# An antibody Fv at the tryptophan face of a DUF1488 protein

The only tryptophan in the target, a DUF1488 domain-containing protein from *Paraburkholderia aspalathi*, sits in a helix among small, aliphatic and acidic residues. An antibody Fv is modelled against this surface.

Target sequence: MEIVFPTPDAVSFEDGHAVFDAIVDGEPVNCLITEGALSAAALVDHIIPRKEAFSIGRSSIFEAVTRILKASPGVPVVLTWADLTMASVSAS

Starting Fv: VH: DVQLKQSGSSLVQPSQSLSVTCTVSGFSLTSYVVHWVRQSPGKGLEWLGVILRDGRALYNAAFISRLSITKDNSKSQVFFKMNSLQARDTAIYYCARYYHTPTIPIGMDYWGQGTSVTVSS VL: DIQVTQTPSSLSASLGGKVTITCKTSQDIYNELAWYQHKPGKGPRLLIHYASTLQPGIPSRFSGSGSGRDYSFSISNLEPEDIATYYCLQDSRGITFGGGTKLEIK

A model of the two together, with the target as the first chain:
């Protein structure tokens, strides 16, 4: 499975969420990163601009999205606070 | 045979501290997170915090100033400490394992037996 | 923080009957809602995860439904062992329990 993530300018911010497409084996898959997931990924205890939160948390977000896409290829992703904080590693 | 075993019940004077040890078996604390939840008379279930796989803790904002959750992975133990107890903190305190698949949250699937805590008024 | 409003706070129903409990949230939680049963002297028991999926070993007379900000939980063919307090929980942003519903069977 080959996953290509967008450049920063291809990420939109809507109602506090980050939205982008990941290209999975050449096909776009919509990804919604909730406000809670952005806060968790940025590891901050105060309000910051959503673009800044995404930039800080980028690698954590892309790792979590990759994990979900490997388990459910081609299915749109909604990444939440729980997805960044609670994931089990030995669930397979 | 997943199990969470908690240290015993306490009677606590106002302003004193509560310490509860949760000893787990059948899973590793490096693989699963453990939550703390209390059930108080009249208020039902209330989430207190979680100890993450990497040893960081997250807390309910209402408790963050007086709550500390830590663990020892090699001993399979989670340590819960809450300071400055008052009568309103009288409750049954639980530790619980949380399970999340790669794609979706499941929930707290295994719980400790509970630790009954009474704070005298 | 996400507010969770669980209704009703108490129910009284007959054996063999059906009850429905609702949870409403202040924002979309993307089906990250679970239902728990709590009996005195025992730890809570997870019944339903991800809004509608039964845990292994839970009888099919328990069910969950909903999406977005509106979720429902039902018990059909009520049995005496169903006497308990039931809670929803959201874990989409932080962790929040509903206020609970105490079920009595008359």
């Amino acid at each position: 499975m080959e996953i290509v993530f967008p450049t920063p300018d291809a990420v939109s911010f809507e109602d506090g969420h980050a939205v982008f497409d990941a290209i999975v084996d050449g096909e776009p898959v919509n990804c919604l990163i909730t406000e809670g997931a952005l806060s968790a990924a940025a590891l901050v205890d105060h309000i910051i601009p959503r673009k800044e939160a995404f930039s800080i948390g980028r690698s954590s977000i892309f790792e979590a999205v990759t994990r979900i896409l490997k388990a459910s290829p081609g299915v749109p992703v909604v990444l939440t606070w729980a997805d960044l904080t609670m994931a089990s590693v030995s669930a397979s | 045979d997943v199990q969470l075993k908690q240290s015993g019940s306490s009677l606590v004077q106002p302003s004193q501290s509560l310490s509860v040890t949760c000893t787990v078996s059948g899973f590793s604390l490096t693989s699963y997170v453990v939550h703390w939840v209390r059930q108080s008379p009249g208020k039902g279930l209330e989430w207190l915090g979680v100890i993450l796989r990497d040893g960081r803790a997250l807390y309910n904002a209402a408790f963050i100033s007086r709550l500390s959750i830590t663990k020892d992975n090699s001993k399979s133990q989670v340590f819960f400490k809450m300071n400055s107890l008052q009568a309103r903190d009288t409750a049954i305190y639980y530790c619980a394992r949380y399970y999340h698949t790669p794609t979706i949250p499941i929930g707290m699937d295994y719980w400790g037996q509970g630790t009954s805590v009474t704070v005298s008024s | 923080d996400i507010q969770v409003t669980q209704t009703p706070s108490s129910l009284s129903a007959s054996l063999g009957g059906k009850v429905t409990i609702t949870c409403k949230t202040s924002q979309d939680i993307y089906n990250e809602l679970a239902w728990y049963q709590h009996k005195p002297g025992k730890g809570p028991r997870l019944l339903i995860h991800y809004a509608s999926t039964l845990q292994p070993g839970i009888p099919s007379r328990f069910s969950g439904s909903g999406s977005g900000r509106d979720y429902s939980f039902s018990i059909s063919n009520l049995e005496p062992e169903d006497i308990a307090t039931y809670y929803c929980l959201q874990d989409s942003r932080g962790i929040t329990f509903g206020g609970g519903t105490k079920l009595e069977i008359k």

All structures and binding effects here are computed predictions, not measurements. Heavy- and light-chain residues carry the prefixes H: and L:, target residues carry none, and numbering is sequential along each chain instead of following an antibody scheme.

At the start, CDR-L3 and H:L58 meet the tryptophan, W81, while several heavy-chain residues gather around M86. Each candidate is made from the best design so far, the current lead, and compared with it.

## The M86 side chain and the W81 backbone

The first candidate, H:V50R, replaces a CDR-H2 valine that rests against M86. The modelled interaction gets weaker. No reliable pose emerges, but a long, charged side chain plausibly fits poorly in this nonpolar spot.

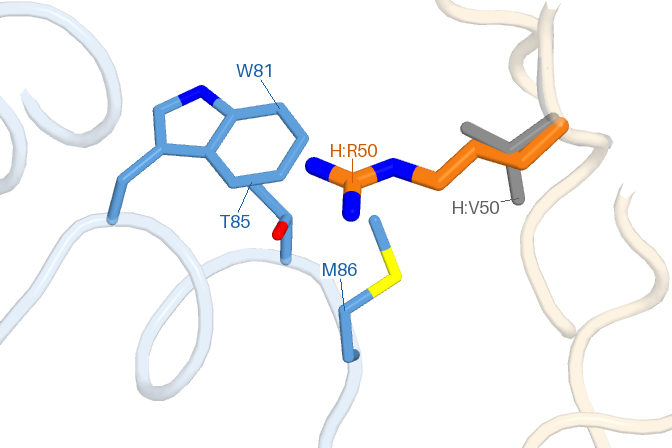
H:V50R is overlaid on the earlier pose near W81, T85 and M86, with the old side chain gray, the new one orange and target residues blue. These views use one predicted model apiece and draw its polar contacts as dashes; a bond that most other predictions lack is treated as absent in the text.

In CDR-L3, L:S92R alters a serine whose backbone hydrogen-bonds to that of W81. This candidate is predicted to bind more weakly. Its placement is uncertain, though such a close backbone approach may leave room for only a small side chain.

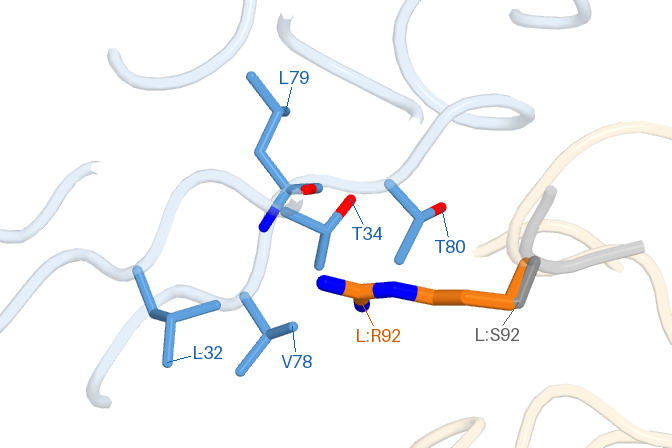
L:S92R is overlaid on the earlier pose beside L32, T34, V78 and T80.

H:V50Y puts an aromatic ring in place of the valine against M86. The predicted effect is negative, and the complex cannot be placed with confidence. Since arginine and tyrosine both exceed valine in size, bulk is the likeliest shared problem.

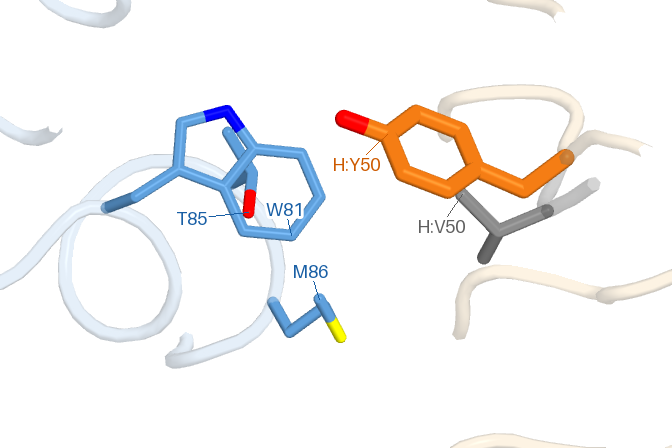
H:V50Y is shown with W81, T85 and M86.

L:S92P returns to the serine paired with the W81 backbone. It is inferior by the score and yields no dependable structure. Proline lacks an amide hydrogen and restricts the loop, either of which could disturb that pairing.

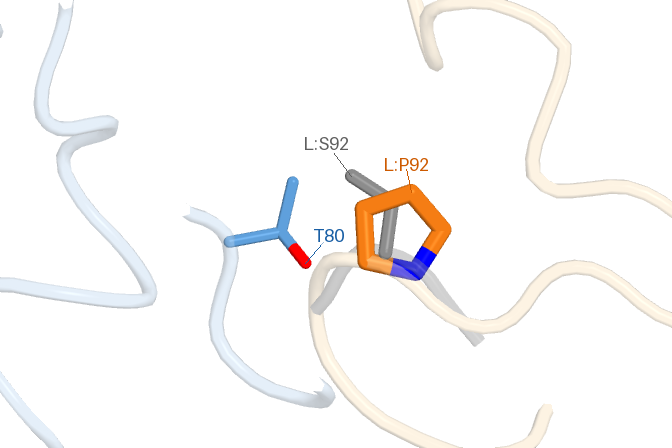
L:S92P is overlaid on the earlier pose next to T80.

At the base of CDR-H3, H:Y98V shortens a tyrosine that contacts M86. Predicted binding weakens, so the starting design remains the current lead. The pose is unresolved, but the ring may support the methionine or the loop itself.

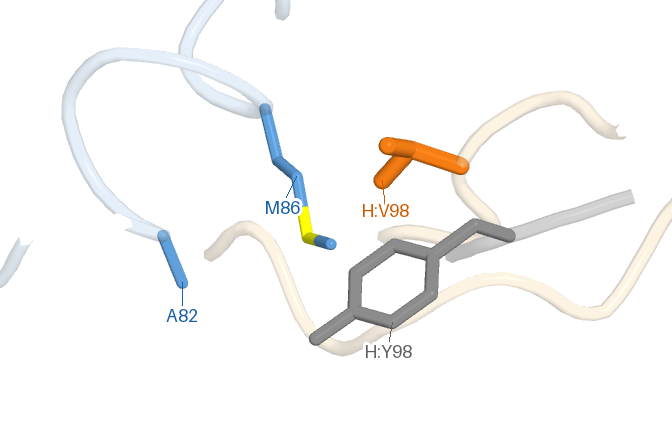
H:Y98V is shown with A82 and M86.

## CDR-L3 beside E35 and D45

L:G94K adds a side chain where glycine only grazes W81. The modelled interaction gets stronger, and the candidate becomes the current lead. The lysine lies against W81 and forms a salt bridge with D45, while H:V50 leaves M86. Its hydrocarbon stem and charged tip probably suit a ring with an acid nearby.

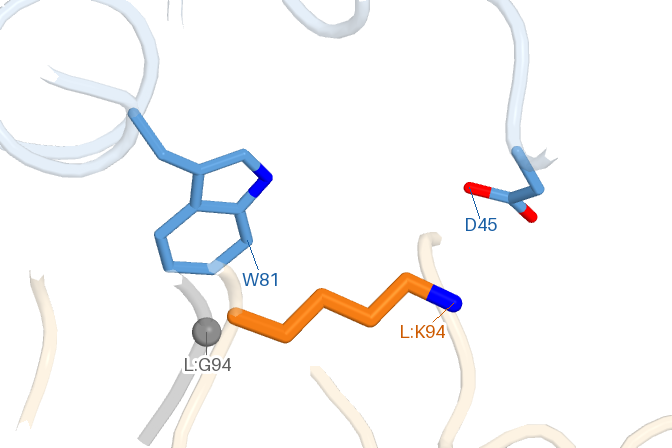
L:G94K is shown with D45 and W81.

Next door, L:R93N replaces an arginine that touches G36 and forms a salt bridge with E35. The candidate is predicted to bind much more tightly, and the change is kept. Asparagine retains only the G36 contact, but H:H35 moves from M86 to W81, where H:V50 and the framework residue H:W47 join it. The arginine may have held the Fv in a position that kept the heavy chain from closing around the tryptophan.

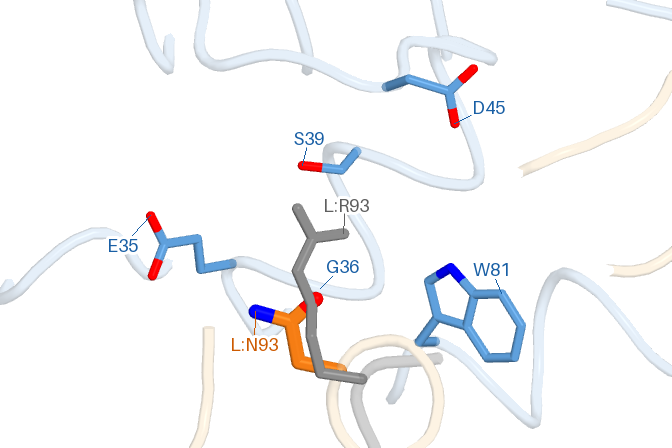
L:R93N is shown with E35, G36, S39, D45 and W81.

## The heavy-chain loops from W81 to S88

H:L58V trims a CDR-H2 leucine that lies against W81. The predicted effect is about neutral, and the change is not adopted. Valine still reaches W81 in a shifted pose, where H:H35, H:W47 and H:V50 leave the ring and CDR-H1 gains S88 and V89. These losses and gains may cancel.

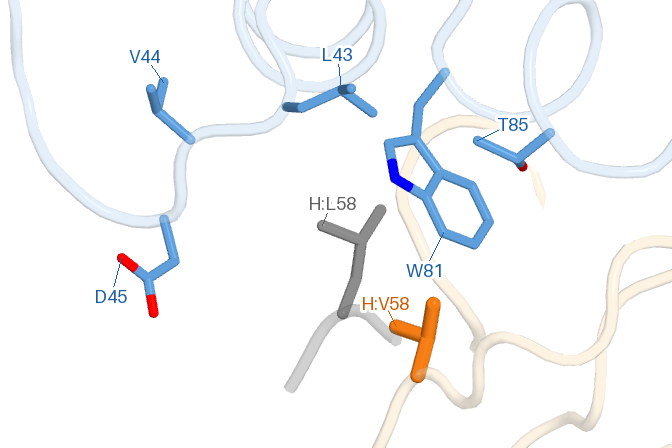
H:L58V is shown with L43, D45, W81 and T85.

H:L58K gives the same W81 neighbour a positive charge. Predicted binding is essentially unchanged, so leucine stays. The lysine touches W81 and pairs with D45, but the pose shifts in a similar way, perhaps offsetting the new salt bridge.

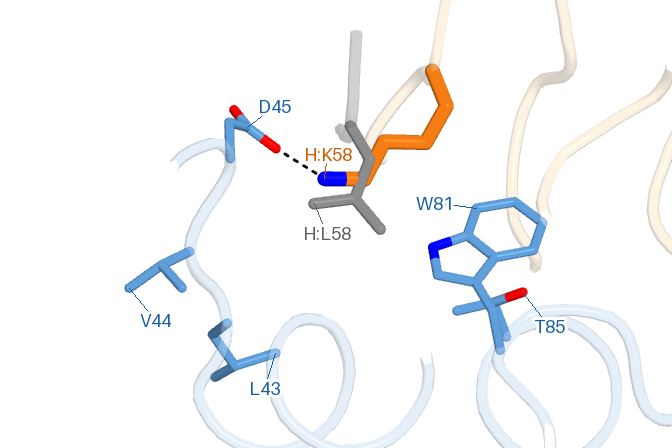
H:L58K is shown with L43, D45, W81 and T85.

H:L58R + H:Y98P changes both the leucine on W81 and the tyrosine on M86. The pair is far inferior by the score and has no trustworthy pose. Proline could distort the base of CDR-H3, consistent with the earlier cost of losing this tyrosine, but the two effects cannot be separated.

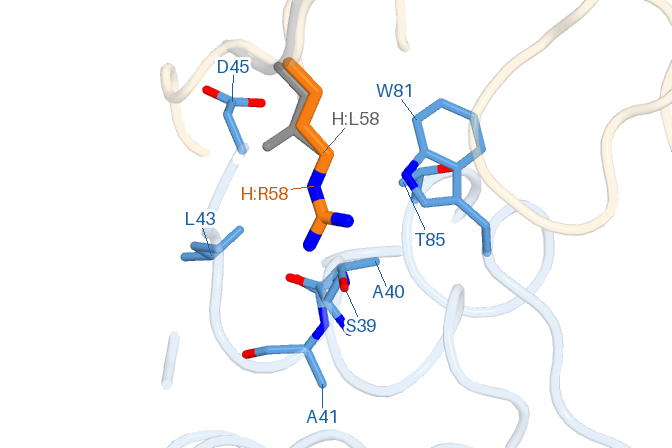
H:L58R is overlaid on the earlier pose among A40, L43, D45 and W81.

H:R53G + H:T101G removes a CDR-H2 arginine that contacts A87 and hydrogen-bonds to the S88 backbone, along with a CDR-H3 threonine that brushes M86. The modelled interaction gets weaker. Neither glycine makes much contact, and although H:H100 gains a hydrogen bond to D83, other CDR-H3 contacts with M86, R67 and D83 disappear. Added loop flexibility is one possible cause.

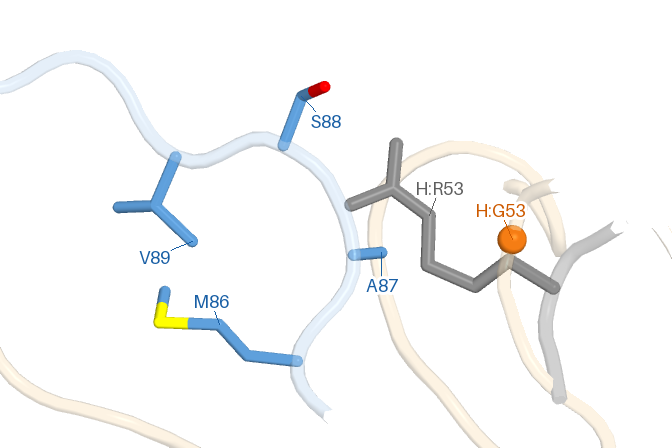
H:R53G is shown with M86, A87, S88 and V89.

## The CDR3 loops at W81 and M86

L:I95R exchanges a CDR-L3 isoleucine on W81 for arginine. The predicted effect is strongly negative. Arginine still touches W81, so the contacts alone do not explain the loss, although burying a charge there could be costly.

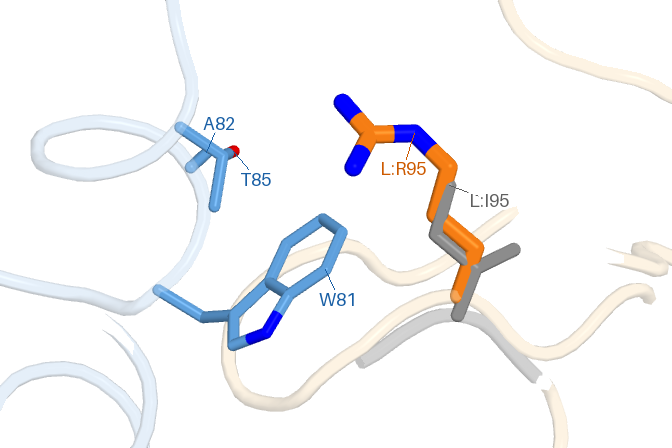
L:I95R is shown with W81, A82 and T85.

In CDR-H3, H:I104Y replaces an isoleucine in marginal contact with M86. This candidate is superior by the score and becomes the current lead. Tyrosine rests on I68 and hydrogen-bonds to S72, while H:T103 gains A71. A ring tipped with a hydroxyl appears to match this partly nonpolar, partly polar stretch of helix.

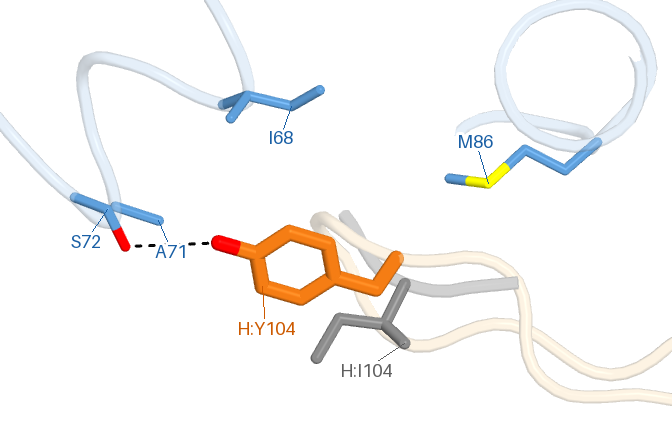
H:I104Y is shown with I68, A71, S72 and M86.

## The L43 edge and the CDR-L3 backbone

H:D54Y + L:S92N alters a CDR-H2 aspartate that skims L43, plus the serine that touches T80 and pairs with the W81 backbone. The candidate is predicted to bind much more weakly, and its geometry is uncertain. This fits a need for serine at L:92, although the new tyrosine may also contribute.

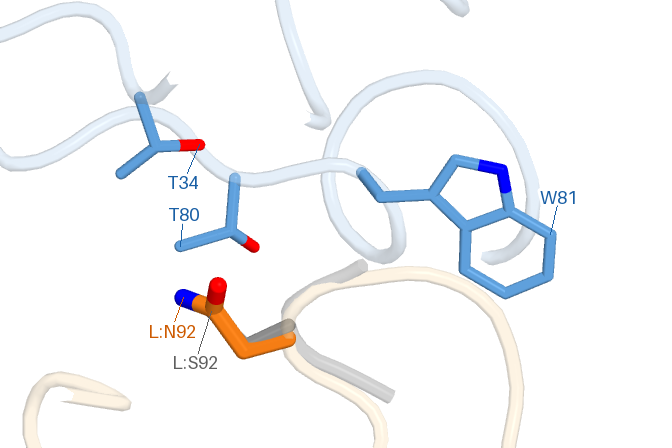
L:S92N is shown with T34, T80 and W81.

H:L58V + L:D91K changes the leucine, now against L43 and W81, and an aspartate that touches A82 and shares a backbone hydrogen bond with it. The predicted effect is negative. Valine keeps only W81, and lysine touches A82 without the hydrogen bond. H:H35 and H:W47 leave W81 as heavy-chain contacts gather on M86. Because H:L58V is neutral in an earlier lead, suspicion falls on the charge reversal, which is not tested alone.

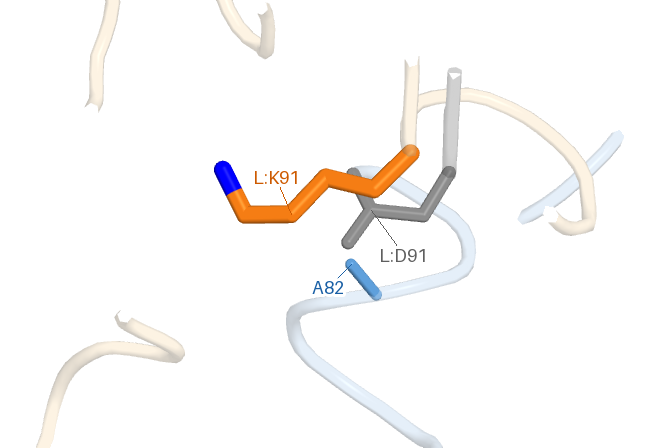
L:D91K is shown with A82.

L:N93R restores the original arginine where asparagine contacts G36. The modelled interaction gets much weaker. Arginine regains the E35 salt bridge and touches G36 and W81, but the pose shifts: CDR-H1 meets S88 and V89, while H:H35, H:W47 and H:V50 lose W81. The H:58 changes cause a similar shift at no clear cost, so the shift is probably only part of the explanation.

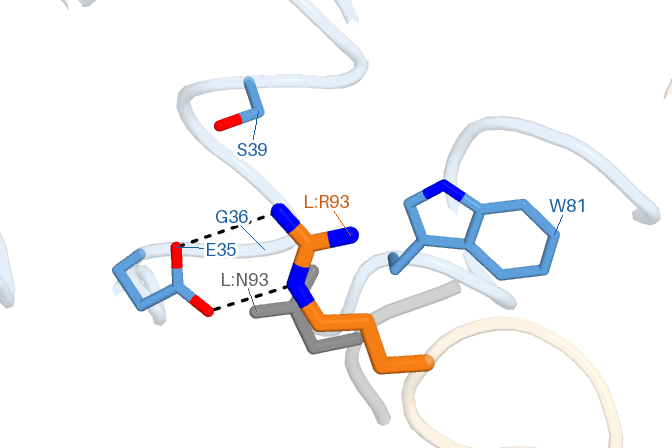
L:N93R is shown with E35, G36, S39 and W81.

## The CDR-H1 and CDR-H2 rim

H:T30M changes a CDR-H1 threonine with no persistent target contact. The candidate is about level by the score and is not retained. Methionine also makes no lasting contact, presumably because the position is too distant.

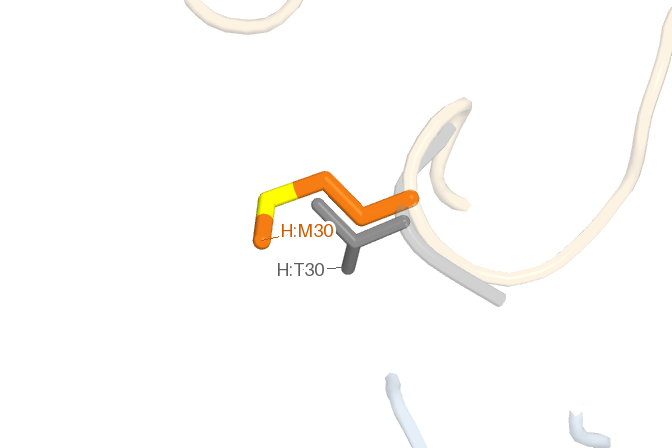
H:T30M is shown with no target residue near enough to draw.

H:R53S + H:L58M replaces the arginine on A87 and the leucine on L43 and W81. The pair is predicted to bind more tightly, and both changes are kept. Serine contacts A87 and A91, while methionine contacts A40 and W81. A small residue may sit better against the alanines, and a flexible one beside the ring, but neither can be credited separately.

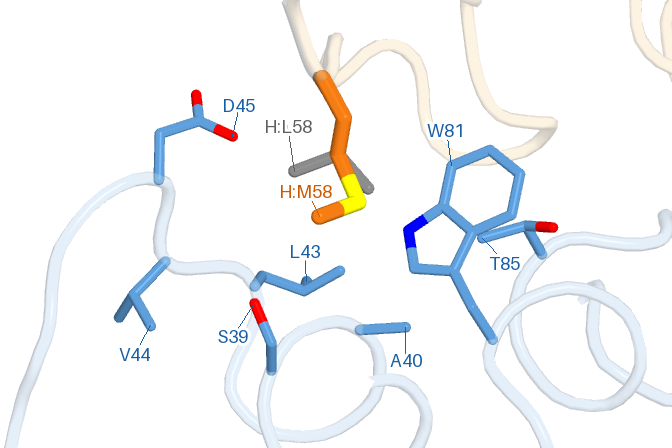
H:L58M is shown with A40, L43, D45 and W81.

## The interface as a whole

The best design carries H:R53S + H:L58M + H:I104Y + L:R93N + L:G94K. It is predicted to bind far more tightly than the starting Fv, and its interface is modelled with confidence.

Final Fv: VH: DVQLKQSGSSLVQPSQSLSVTCTVSGFSLTSYVVHWVRQSPGKGLEWLGVILSDGRAMYNAAFISRLSITKDNSKSQVFFKMNSLQARDTAIYYCARYYHTPTYPIGMDYWGQGTSVTVSS VL: DIQVTQTPSSLSASLGGKVTITCKTSQDIYNELAWYQHKPGKGPRLLIHYASTLQPGIPSRFSGSGSGRDYSFSISNLEPEDIATYYCLQDSNKITFGGGTKLEIK

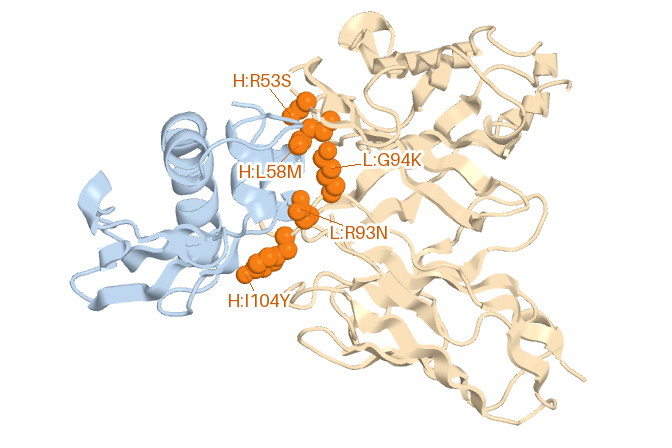
The final complex is shown with the target pale blue, the binder pale orange and the changed side chains as orange spheres.

The predictions favor a binder that encloses W81 with H:H35, H:W47, H:V50, H:M58, L:K94 and L:I95. Within this ring, H:50 does best compact and L:95 nonpolar, L:94 benefits from lysine, and H:58 tolerates several side chains with hydrocarbon character. L:D91 and L:S92 are worth preserving for their backbone hydrogen bonds to A82 and W81, and asparagine is strongly preferred to arginine at L:93. Further out, the models favor tyrosine at H:104 against I68 and S72, and keeping H:Y98, although it has no direct contact in the final complex.

They disfavor bulk at H:50, arginine at L:95, replacement of L:S92 and the paired glycines at H:53 and H:101. A salt bridge alone is a poor guide on this surface: forming one accompanies a predicted gain at L:94, no change at H:58 and a large loss at L:93.